Side-chain edits to a minibinder against a HigA-family antidote protein

A methionine projecting from one of the target's helices marked the binding site, with several residues of the starting binder gathered around its flexible, nonpolar side chain. The target was an addiction module antidote protein of the HigA family from Spirochaetota, possibly a single domain of it, and the binder was an 89-residue helical miniprotein. All structures and binding outcomes described here came from computational prediction, and none was measured.

Target sequence: MERKPSHPGELLLEEVMKPCGITVTAAAEALHVSRKQLSELVNQRCILTPEMAVRIGTWTRTSPEMWLGMQNTLSLWEARQQKRQPIQALAACKV

Starting binder sequence: GGKNIKIQLKLMAKLVENFDDYKDVLDELEAMIEILKKDPKLDDPEDKKKLIEKLESFKKKAEEEMKDEPKLLEKLKKAADELIKILKQ

Structure prediction before any mutation:
């Protein structure tokens, strides 16, 4: 049974901002985004874009690829929860 | 300037627990090894312990899922073992 992956906004809030005493306003200023944009991210109301992954990676001195990877994993998990018409696998083709 | 090791360890722990593509995990494992070789001192023993546990679980999952890609599986296991070795120093 696969658990829901973490939203990267949760990690940013709980593991970066709160431990360092950094407010949403201060983080938004540091990342050069609006307070609304950052608030939506840390409250898990929007996806983490590649642009934000680069900004956050620069700010925190961490890998942008890991931030974006967390979002991709969550986004795919959410897509897998959706009900859809069955799709048959493509037969192998020769190149 | 260097990477923020504390946050990077937490990111790695999340990645090996929940990921989409084994090749991406391999790339990040190799990057983490290089970071830690440059700065072998770690701040938080609990973060190290937590990551080691998740790396061991990751290896077991990879052995079960990647039987049909033995070259990639060997690279994944080698990278995970090297990182575990560094974390135990």
């Amino acid at each position: 049974m696969e658990r829901k992956p973490s939203h990267p906004g949760e990690l940013l809030l709980e593991e970066v901002m709160k431990p360092c005493g950094i407010t949403v306003t201060a983080a938004a200023e540091a990342l050069h985004v609006s307070r609304k944009q950052l608030s939506e991210l840390v409250n898990q109301r929007c996806i983490l874009t590649p642009e934000m992954a680069v900004r956050i990676g620069t700010w925190t001195r961490t890998s942008p690829e890991m931030w974006l990877g967390m979002q991709n994993t969550l986004s795919l998990w959410e897509a897998r929860q959706q009900k859809r018409q069955p799709i048959q696998a493509l037969a192998a083709c020769k190149v | 300037g260097g990477k923020n090791i504390k946050i990077q360890l937490k990111l790695m722990a999340k990645l090996v627990e929940n990921f989409d593509d084994y090749k991406d995990v391999l790339d990040e494992l190799e990057a983490m090894i290089e970071i830690l070789k440059k700065d072998p001192k770690l701040d938080d023993p609990e973060d190290k312990k937590k990551l080691i546990e998740k790396l061991e679980s990751f290896k077991k999952k990879a052995e079960e899922e990647m039987k049909d890609e033995p070259k990639l599986l060997e690279k994944l296991k080698k990278a995970a073992d090297e990182l575990i070795k560094i974390l135990k120093q």

That methionine was target Met66, and it met binder Leu11, Met12, Leu15 and Glu28. The binder's first helix supplied most of the starting interface, lying across target Leu11, Val16, Thr62, Trp67 and Met70, while the loop that followed reached target Pro5. At each step, a script applied one or more edits to the parent, meaning the best design up to that point, and the variant was compared with that parent. All edits refer to binder positions.

Step 1. p.Phe19Thr ranked lower than the starting design and was discarded. Binder Phe19, in the loop after the first helix, had only grazed target Thr73, yet with threonine there the binder could not be placed reliably on the target. So faint a contact did not explain the loss. The large ring may have supported the loop in a way that a small, branched side chain could not.

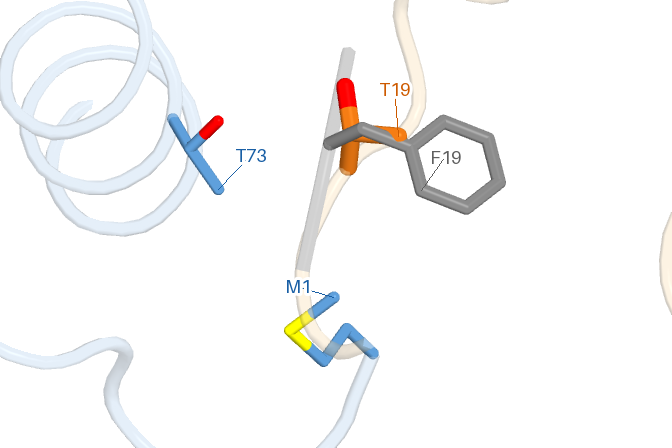
Close-up of p.Phe19Thr with target Met1 and Thr73, showing the old side chain in gray, the new one in orange and the target's residues in blue. Dashes in these pictures mark polar contacts in a single prediction; some don't hold up in repeat predictions, and the text doesn't count them.

Step 2. p.Lys10Asn was predicted to destabilize the complex and was not kept. Binder Lys10, on the first helix, had rested against target Glu15 and formed a salt bridge with it, whereas the variant had no well-defined binding mode. Asparagine is shorter and uncharged, so it probably could neither reach the carboxylate as well nor offset its charge.

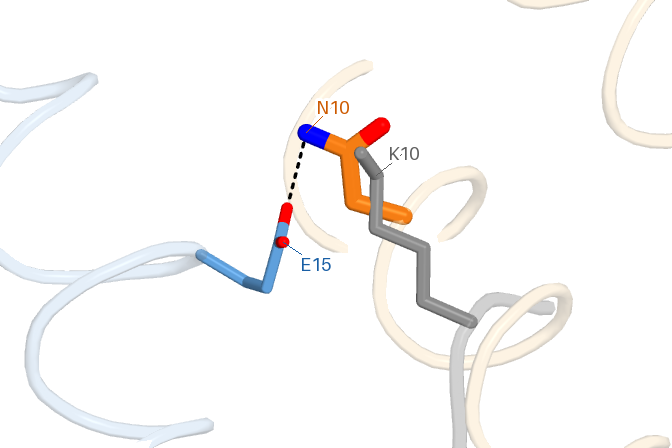
Close-up of p.Lys10Asn with target Glu15.

Step 3. p.Phe19Tyr ranked higher and became the parent. The tyrosine made no persistent contact with the target, but the interface shifted around it. Binder Leu15 gained contact with target Gly69, while binder Asn4 lost its backbone hydrogen bond with target Arg61, binder Gln8 lost its bond to the side chain of target Ser63, and binder Asp20 left target Leu76. These changes offered no clear reason for the gain, although the contrast with threonine suggested that the loop suited an aromatic ring.

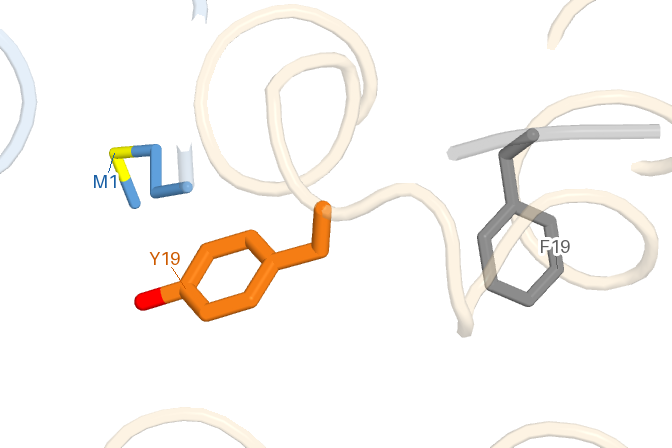
Close-up of p.Phe19Tyr with target Met1, the old binder laid onto the new pose.

Step 4. p.Tyr19Ser lowered the ranking, and tyrosine was retained. Binder Tyr19 had no lasting target contact to lose, but the serine variant still failed to dock convincingly. Serine and threonine both offer a hydroxyl without a ring, and both fared poorly, which pointed to bulk or aromatic shape as the useful property here.

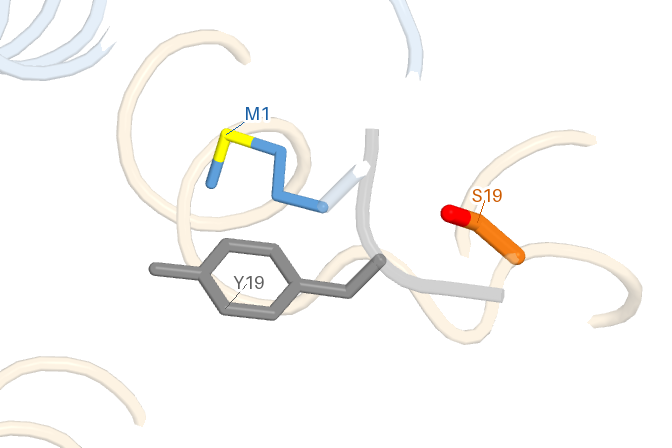
Close-up of p.Tyr19Ser with target Met1, the variant laid onto the earlier design's pose.

Step 5. p.Lys3Met + p.Ile5Val + p.Ile7Val + p.Asp21Ala ranked far lower, and the set was dropped. Of the four binder residues, only Ile7 had been in steady contact, lying against target Val16 and Thr62. Lys3 and Ile5 on the first helix and Asp21 in the loop had no regular partners. The variant's placement was uncertain, and with four simultaneous edits the damage could not be assigned to any one.

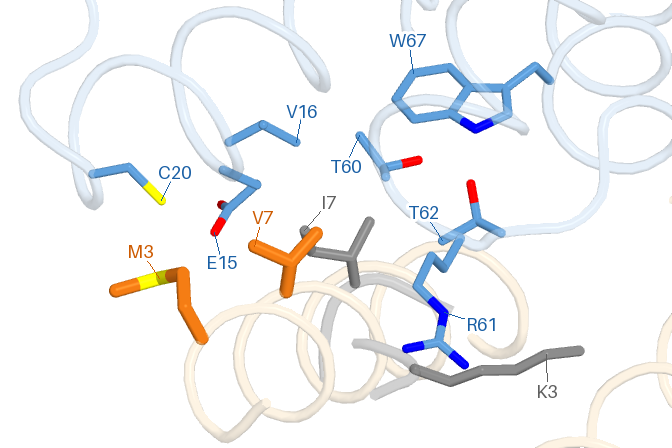
Close-up of p.Ile7Val and p.Lys3Met with target residues including Glu15, Val16, Cys20, Thr62 and Trp67.

Step 6. p.Lys14Asn was predicted to destabilize the complex severely, so the parent stood. Binder Lys14, late in the first helix, had lain against target Leu11 and Met70 and hydrogen-bonded to target Ser6. No dependable binding mode remained with asparagine. Lysine combines a long hydrocarbon stem with a polar tip, and the shorter amide probably could not cover the same nonpolar surface.

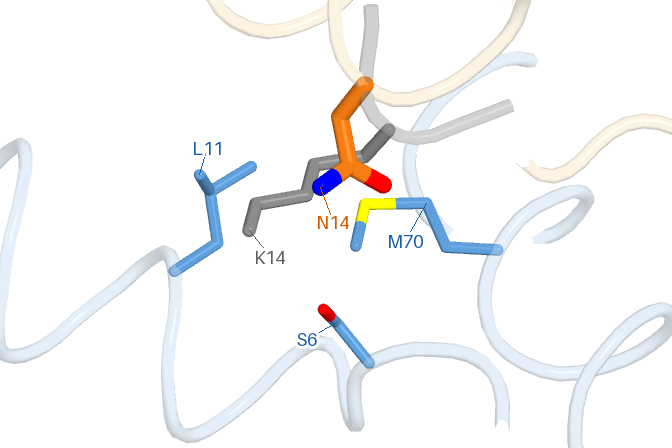
Close-up of p.Lys14Asn with target Ser6, Leu11 and Met70.

Step 7. p.Asp20Ile fell far below the parent in rank and was set aside. In the parent, binder Asp20 in the loop formed a salt bridge with target Arg3. Isoleucine cannot pair with that charge, and the variant found no clear position on the target. Loss of the ion pair was a likely cause, though a branched, nonpolar residue may also have distorted the loop.

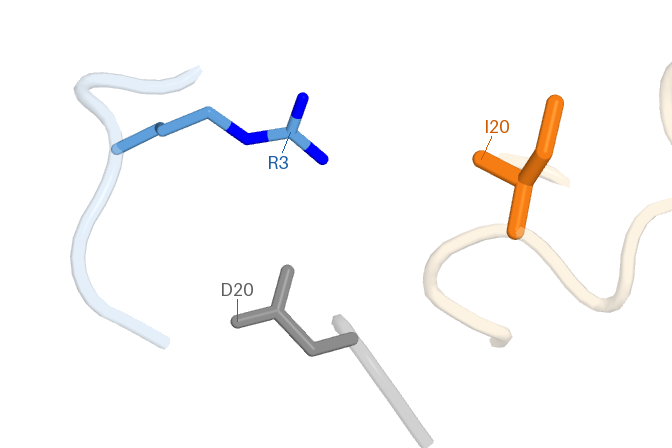
Close-up of p.Asp20Ile with target Arg3, the variant laid onto the earlier design's pose.

Step 8. p.Lys10Arg + p.Leu15Tyr + p.Glu17Ile + p.Tyr19Leu ranked lower, and none of these edits was carried forward. Binder Lys10 had paired with target Glu15, and binder Leu15 had nestled against target Met66, Gly69 and Met70. Binder Glu17 had hydrogen-bonded to target Ser6 and, through its backbone, to target Arg3, while binder Tyr19 lacked a steady partner. The variant could not be positioned with confidence. Crowding by the larger residue at position 15 and loss of the ring at position 19 were both plausible causes, but neither was isolated.

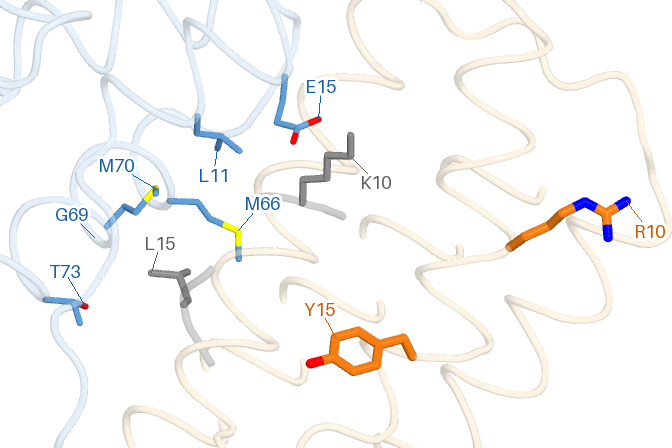
Close-up of p.Leu15Tyr and p.Lys10Arg with target residues including Glu15, Met66, Gly69 and Met70, the variant laid onto the earlier design's pose.

Step 9. p.Lys3Gln left the ranking essentially unchanged and was not adopted. Binder Lys3, near the start of the first helix, had no consistent contact, whereas glutamine hydrogen-bonded to the backbone of target Glu15. A bond at the edge of an interface competes with water, which may be why this one brought no evident benefit.

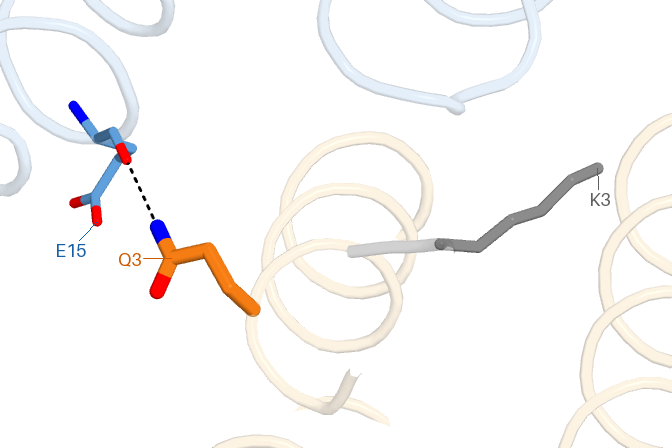
Close-up of p.Lys3Gln with target Glu15, the old binder laid onto the new pose.

Step 10. p.Asn18Pro was predicted to stabilize the complex and gave a new parent. Binder Asn18, in the loop just beyond the first helix, had touched target Met1 and Pro5. Proline kept those contacts, added target Arg3, and made backbone hydrogen bonds with target Glu2 and Arg3. Binder Asp20 also came to rest against target Glu2 and bonded to it through its own backbone. The ring of proline restricts the main chain, and it probably held the loop in a shape that matched the target's N-terminal segment.

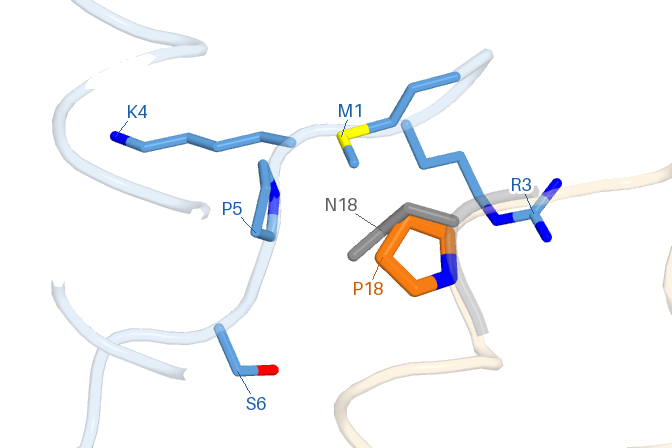
Close-up of p.Asn18Pro with target Met1, Arg3, Lys4, Pro5 and Ser6.

Step 11. p.Leu15Arg ranked much lower and was rejected. Binder Leu15, on the first helix, had sat against target Met66 and Met70, and the arginine variant had no trustworthy docked arrangement. Burying a large, charged group between methionines would be costly, which was the likely reason.

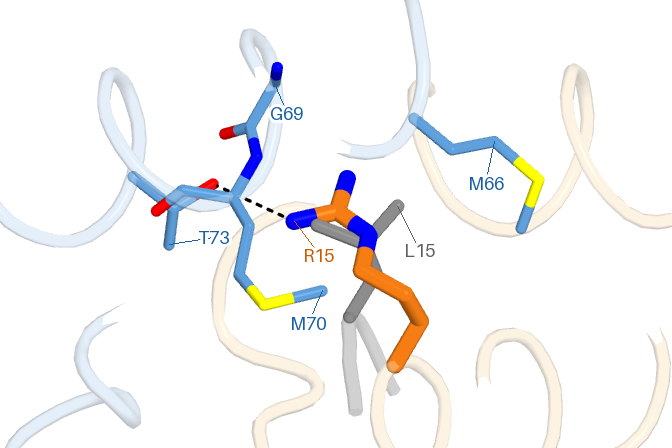
Close-up of p.Leu15Arg with target Met66, Gly69, Met70 and Thr73.

Step 12. p.Leu15Gly caused a large predicted destabilization of the complex, and leucine stayed. Glycine offered no side chain to meet target Met66 and Met70, and the binding mode again became undefined. Because glycine also weakens helices, both lost contact and a looser first helix may have contributed. Together with the arginine result, this suggested that binder position 15 needed a nonpolar side chain that filled the space.

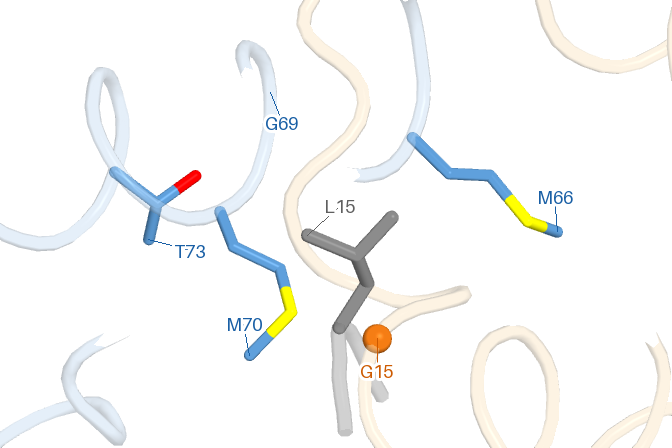
Close-up of p.Leu15Gly with target Met66, Gly69, Met70 and Thr73.

Step 13. p.Leu76Val ranked about level with the parent, which was kept. Binder position 76, on the fourth helix, only brushed target Met66 with either side chain. Shortening a nonpolar residue this peripheral to the site apparently mattered little.

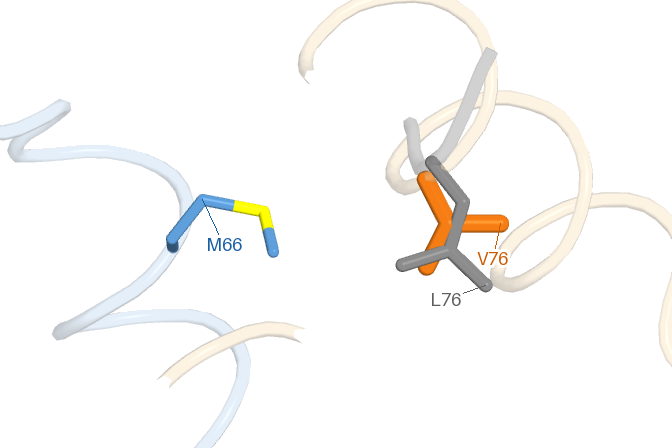
Close-up of p.Leu76Val with target Met66.

Step 14. p.Lys3Phe raised the ranking and was carried forward. In this parent, binder Lys3 made only glancing contact with target Arg61, Thr62 and Ser63. Phenylalanine instead settled against target Cys20, and binder Ile7 gained contact with target Glu15. The ring probably extended the nonpolar interface at this end of the helix, which the polar glutamine of step 9 was less able to do.

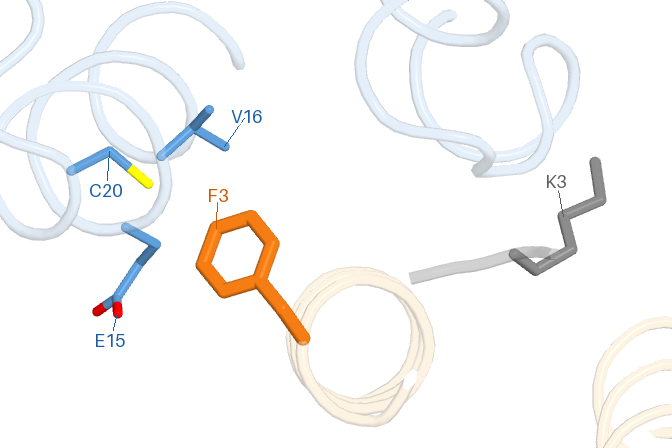
Close-up of p.Lys3Phe with target Glu15, Val16 and Cys20, the old binder laid onto the new pose.

Step 15. p.Gln8Met was predicted to stabilize the complex, and this variant replaced the parent. Binder Gln8, on the first helix, had touched target Thr62 and hydrogen-bonded to the backbone of target Ser63. Methionine gave up that bond but lay across target Thr62, Ser63 and Met66. The broader nonpolar contact appeared to outweigh both the lost bond and a new, potentially repulsive approach of binder Asp21 to target Glu2.

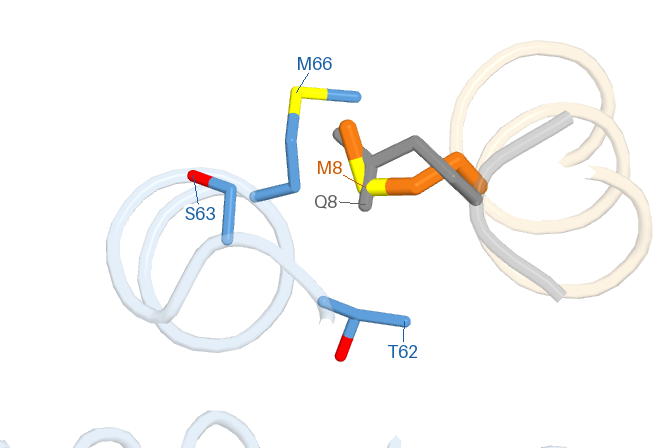
Close-up of p.Gln8Met with target Thr62, Ser63 and Met66.

Step 16. p.Lys6Tyr + p.Ile7Val + p.Ser57Asp + p.Lys75Leu ranked higher, and all four edits entered the parent. On the binder's first helix, Tyr6 hydrogen-bonded to target Glu15, where lysine had made no steady contact. Binder Val7 kept target Val16 and Thr62 and exchanged target Glu15 for Trp67. On the fourth helix, binder Leu75 met target Glu65 as well as Met66, which the lysine had already touched. Binder position 57, on the third helix, remained without a partner. No edit could be credited individually, but valine at position 7, also present in step 5, was evidently acceptable in this setting.

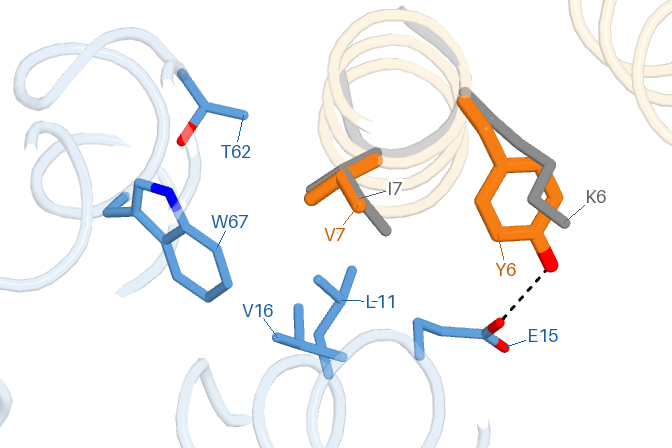
Close-up of p.Ile7Val and p.Lys6Tyr with target Leu11, Glu15, Val16, Thr62 and Trp67.

Step 17. p.Tyr6His + p.Glu30Asn + p.Asp43Glu + p.Glu82Ile ranked far lower and was discarded. Binder His6 did not maintain the hydrogen bond from Tyr6 to target Glu15, perhaps because histidine has a shorter reach. Binder positions 30 and 43, on the second helix and in a loop, had no steady target contact before or after. Binder position 82, on the fourth helix, still only skimmed target Ser63, and binder Leu11 gained contact with target Met70. The missing bond was the most visible loss, but effects of the other edits on the binder's fold could not be excluded.

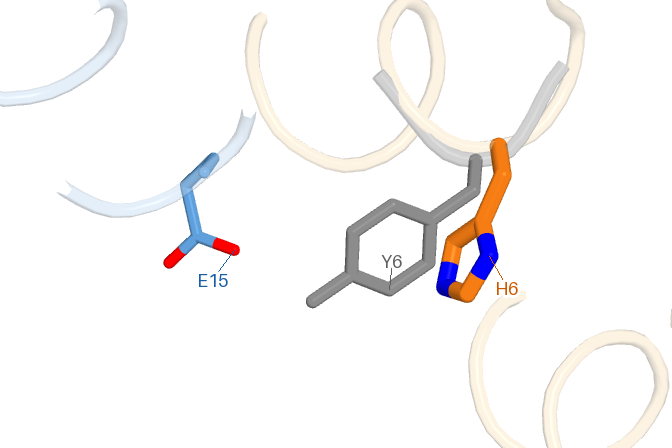
Close-up of p.Tyr6His with target Glu15.

Step 18. p.Pro18Ser + p.Leu75Phe + p.Leu76Val + p.Ala79Ser was predicted to destabilize the complex strongly, leaving the parent in place. Binder Ser18 retained only target Pro5, losing proline's contacts with target Met1 and Arg3 and its backbone bonds with target Glu2 and Arg3. On the binder's fourth helix, Phe75 kept target Glu65 and Met66, Ser79 kept target Met66, and Val76 lost a marginal contact with it. Elsewhere, binder Met8 left target Ser63, and binder Leu15 moved from target Met66 and Met70 to Thr73. New contacts from binder Leu11 to target Met70 and from binder Glu82 to target Ser63 did not compensate. Given step 10, removal of the proline probably contributed, although the combination did not isolate it.

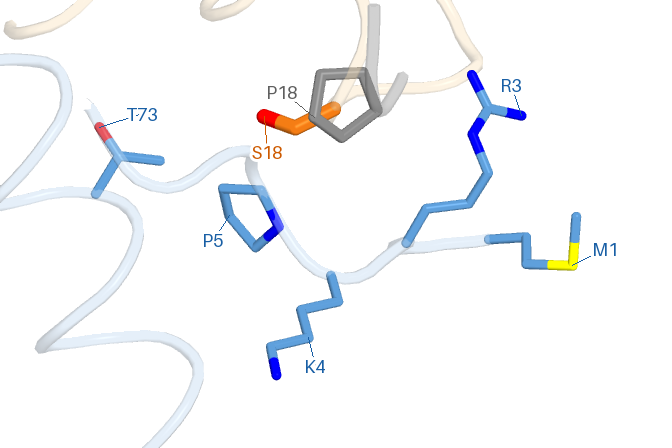
Close-up of p.Pro18Ser with target Met1, Arg3, Lys4, Pro5 and Thr73.

Step 19. p.Glu17Ala made no appreciable difference to the ranking and was not taken up. Binder position 17, at the end of the first helix, hydrogen-bonded to target Arg3 through its backbone with either residue. That bond did not require the glutamate side chain, which probably explained the tolerance.

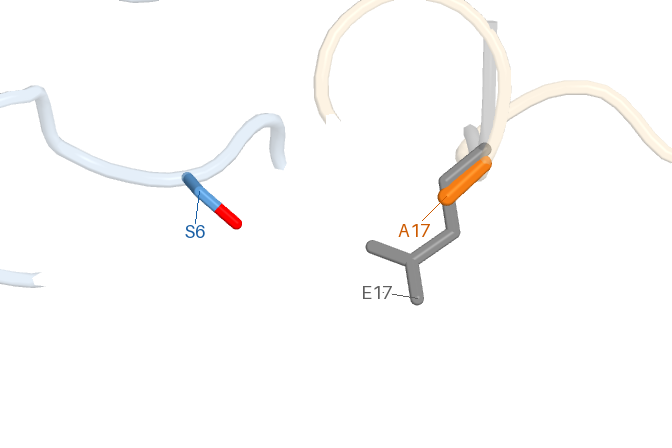
Close-up of p.Glu17Ala with target Ser6.

The best design overall was the one produced at step 16. It ranked far higher than the start, had a confidently predicted interface, and carried p.Lys3Phe + p.Lys6Tyr + p.Ile7Val + p.Gln8Met + p.Asn18Pro + p.Phe19Tyr + p.Ser57Asp + p.Lys75Leu.

Final binder sequence: GGFNIYVMLKLMAKLVEPYDDYKDVLDELEAMIEILKKDPKLDDPEDKKKLIEKLEDFKKKAEEEMKDEPKLLELLKKAADELIKILKQ

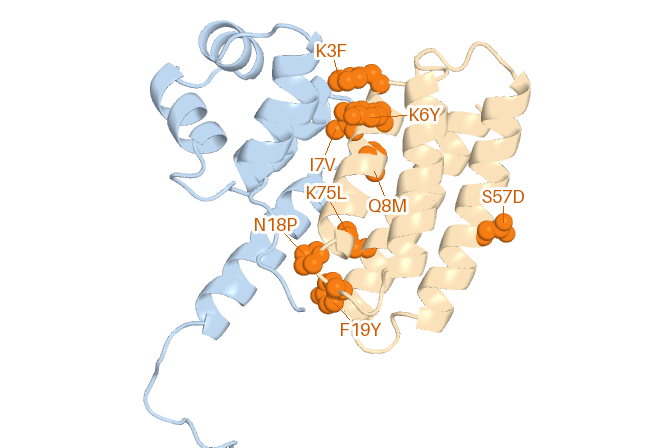
The whole final complex, with the target in pale blue, the binder in pale orange and the side chains that differ from the start as orange spheres.

For this target, the predictions favored a helix with a broad nonpolar face. Binder Met8, Leu11, Met12 and Leu15 surrounded target Met66, joined by Leu75 and Ala79 from the fourth helix, while binder Phe3 and Val7 extended the surface over target Val16, Cys20, Thr62 and Trp67. Along its edge, the favored side chains were long with polar tips: binder Tyr6 and Lys10 engaged target Glu15, and binder Lys14 covered target Leu11 and Met70. Beyond the helix, the predictions favored a rigid proline at binder position 18 against the target's N-terminal segment, an aromatic ring at 19, which finally rested on target Met1, and an aspartate at 20 paired with target Arg3. They disfavored a short amide at binder position 10 or 14, arginine or glycine at 15, a small polar residue at 19, and a nonpolar replacement for the charge at 20.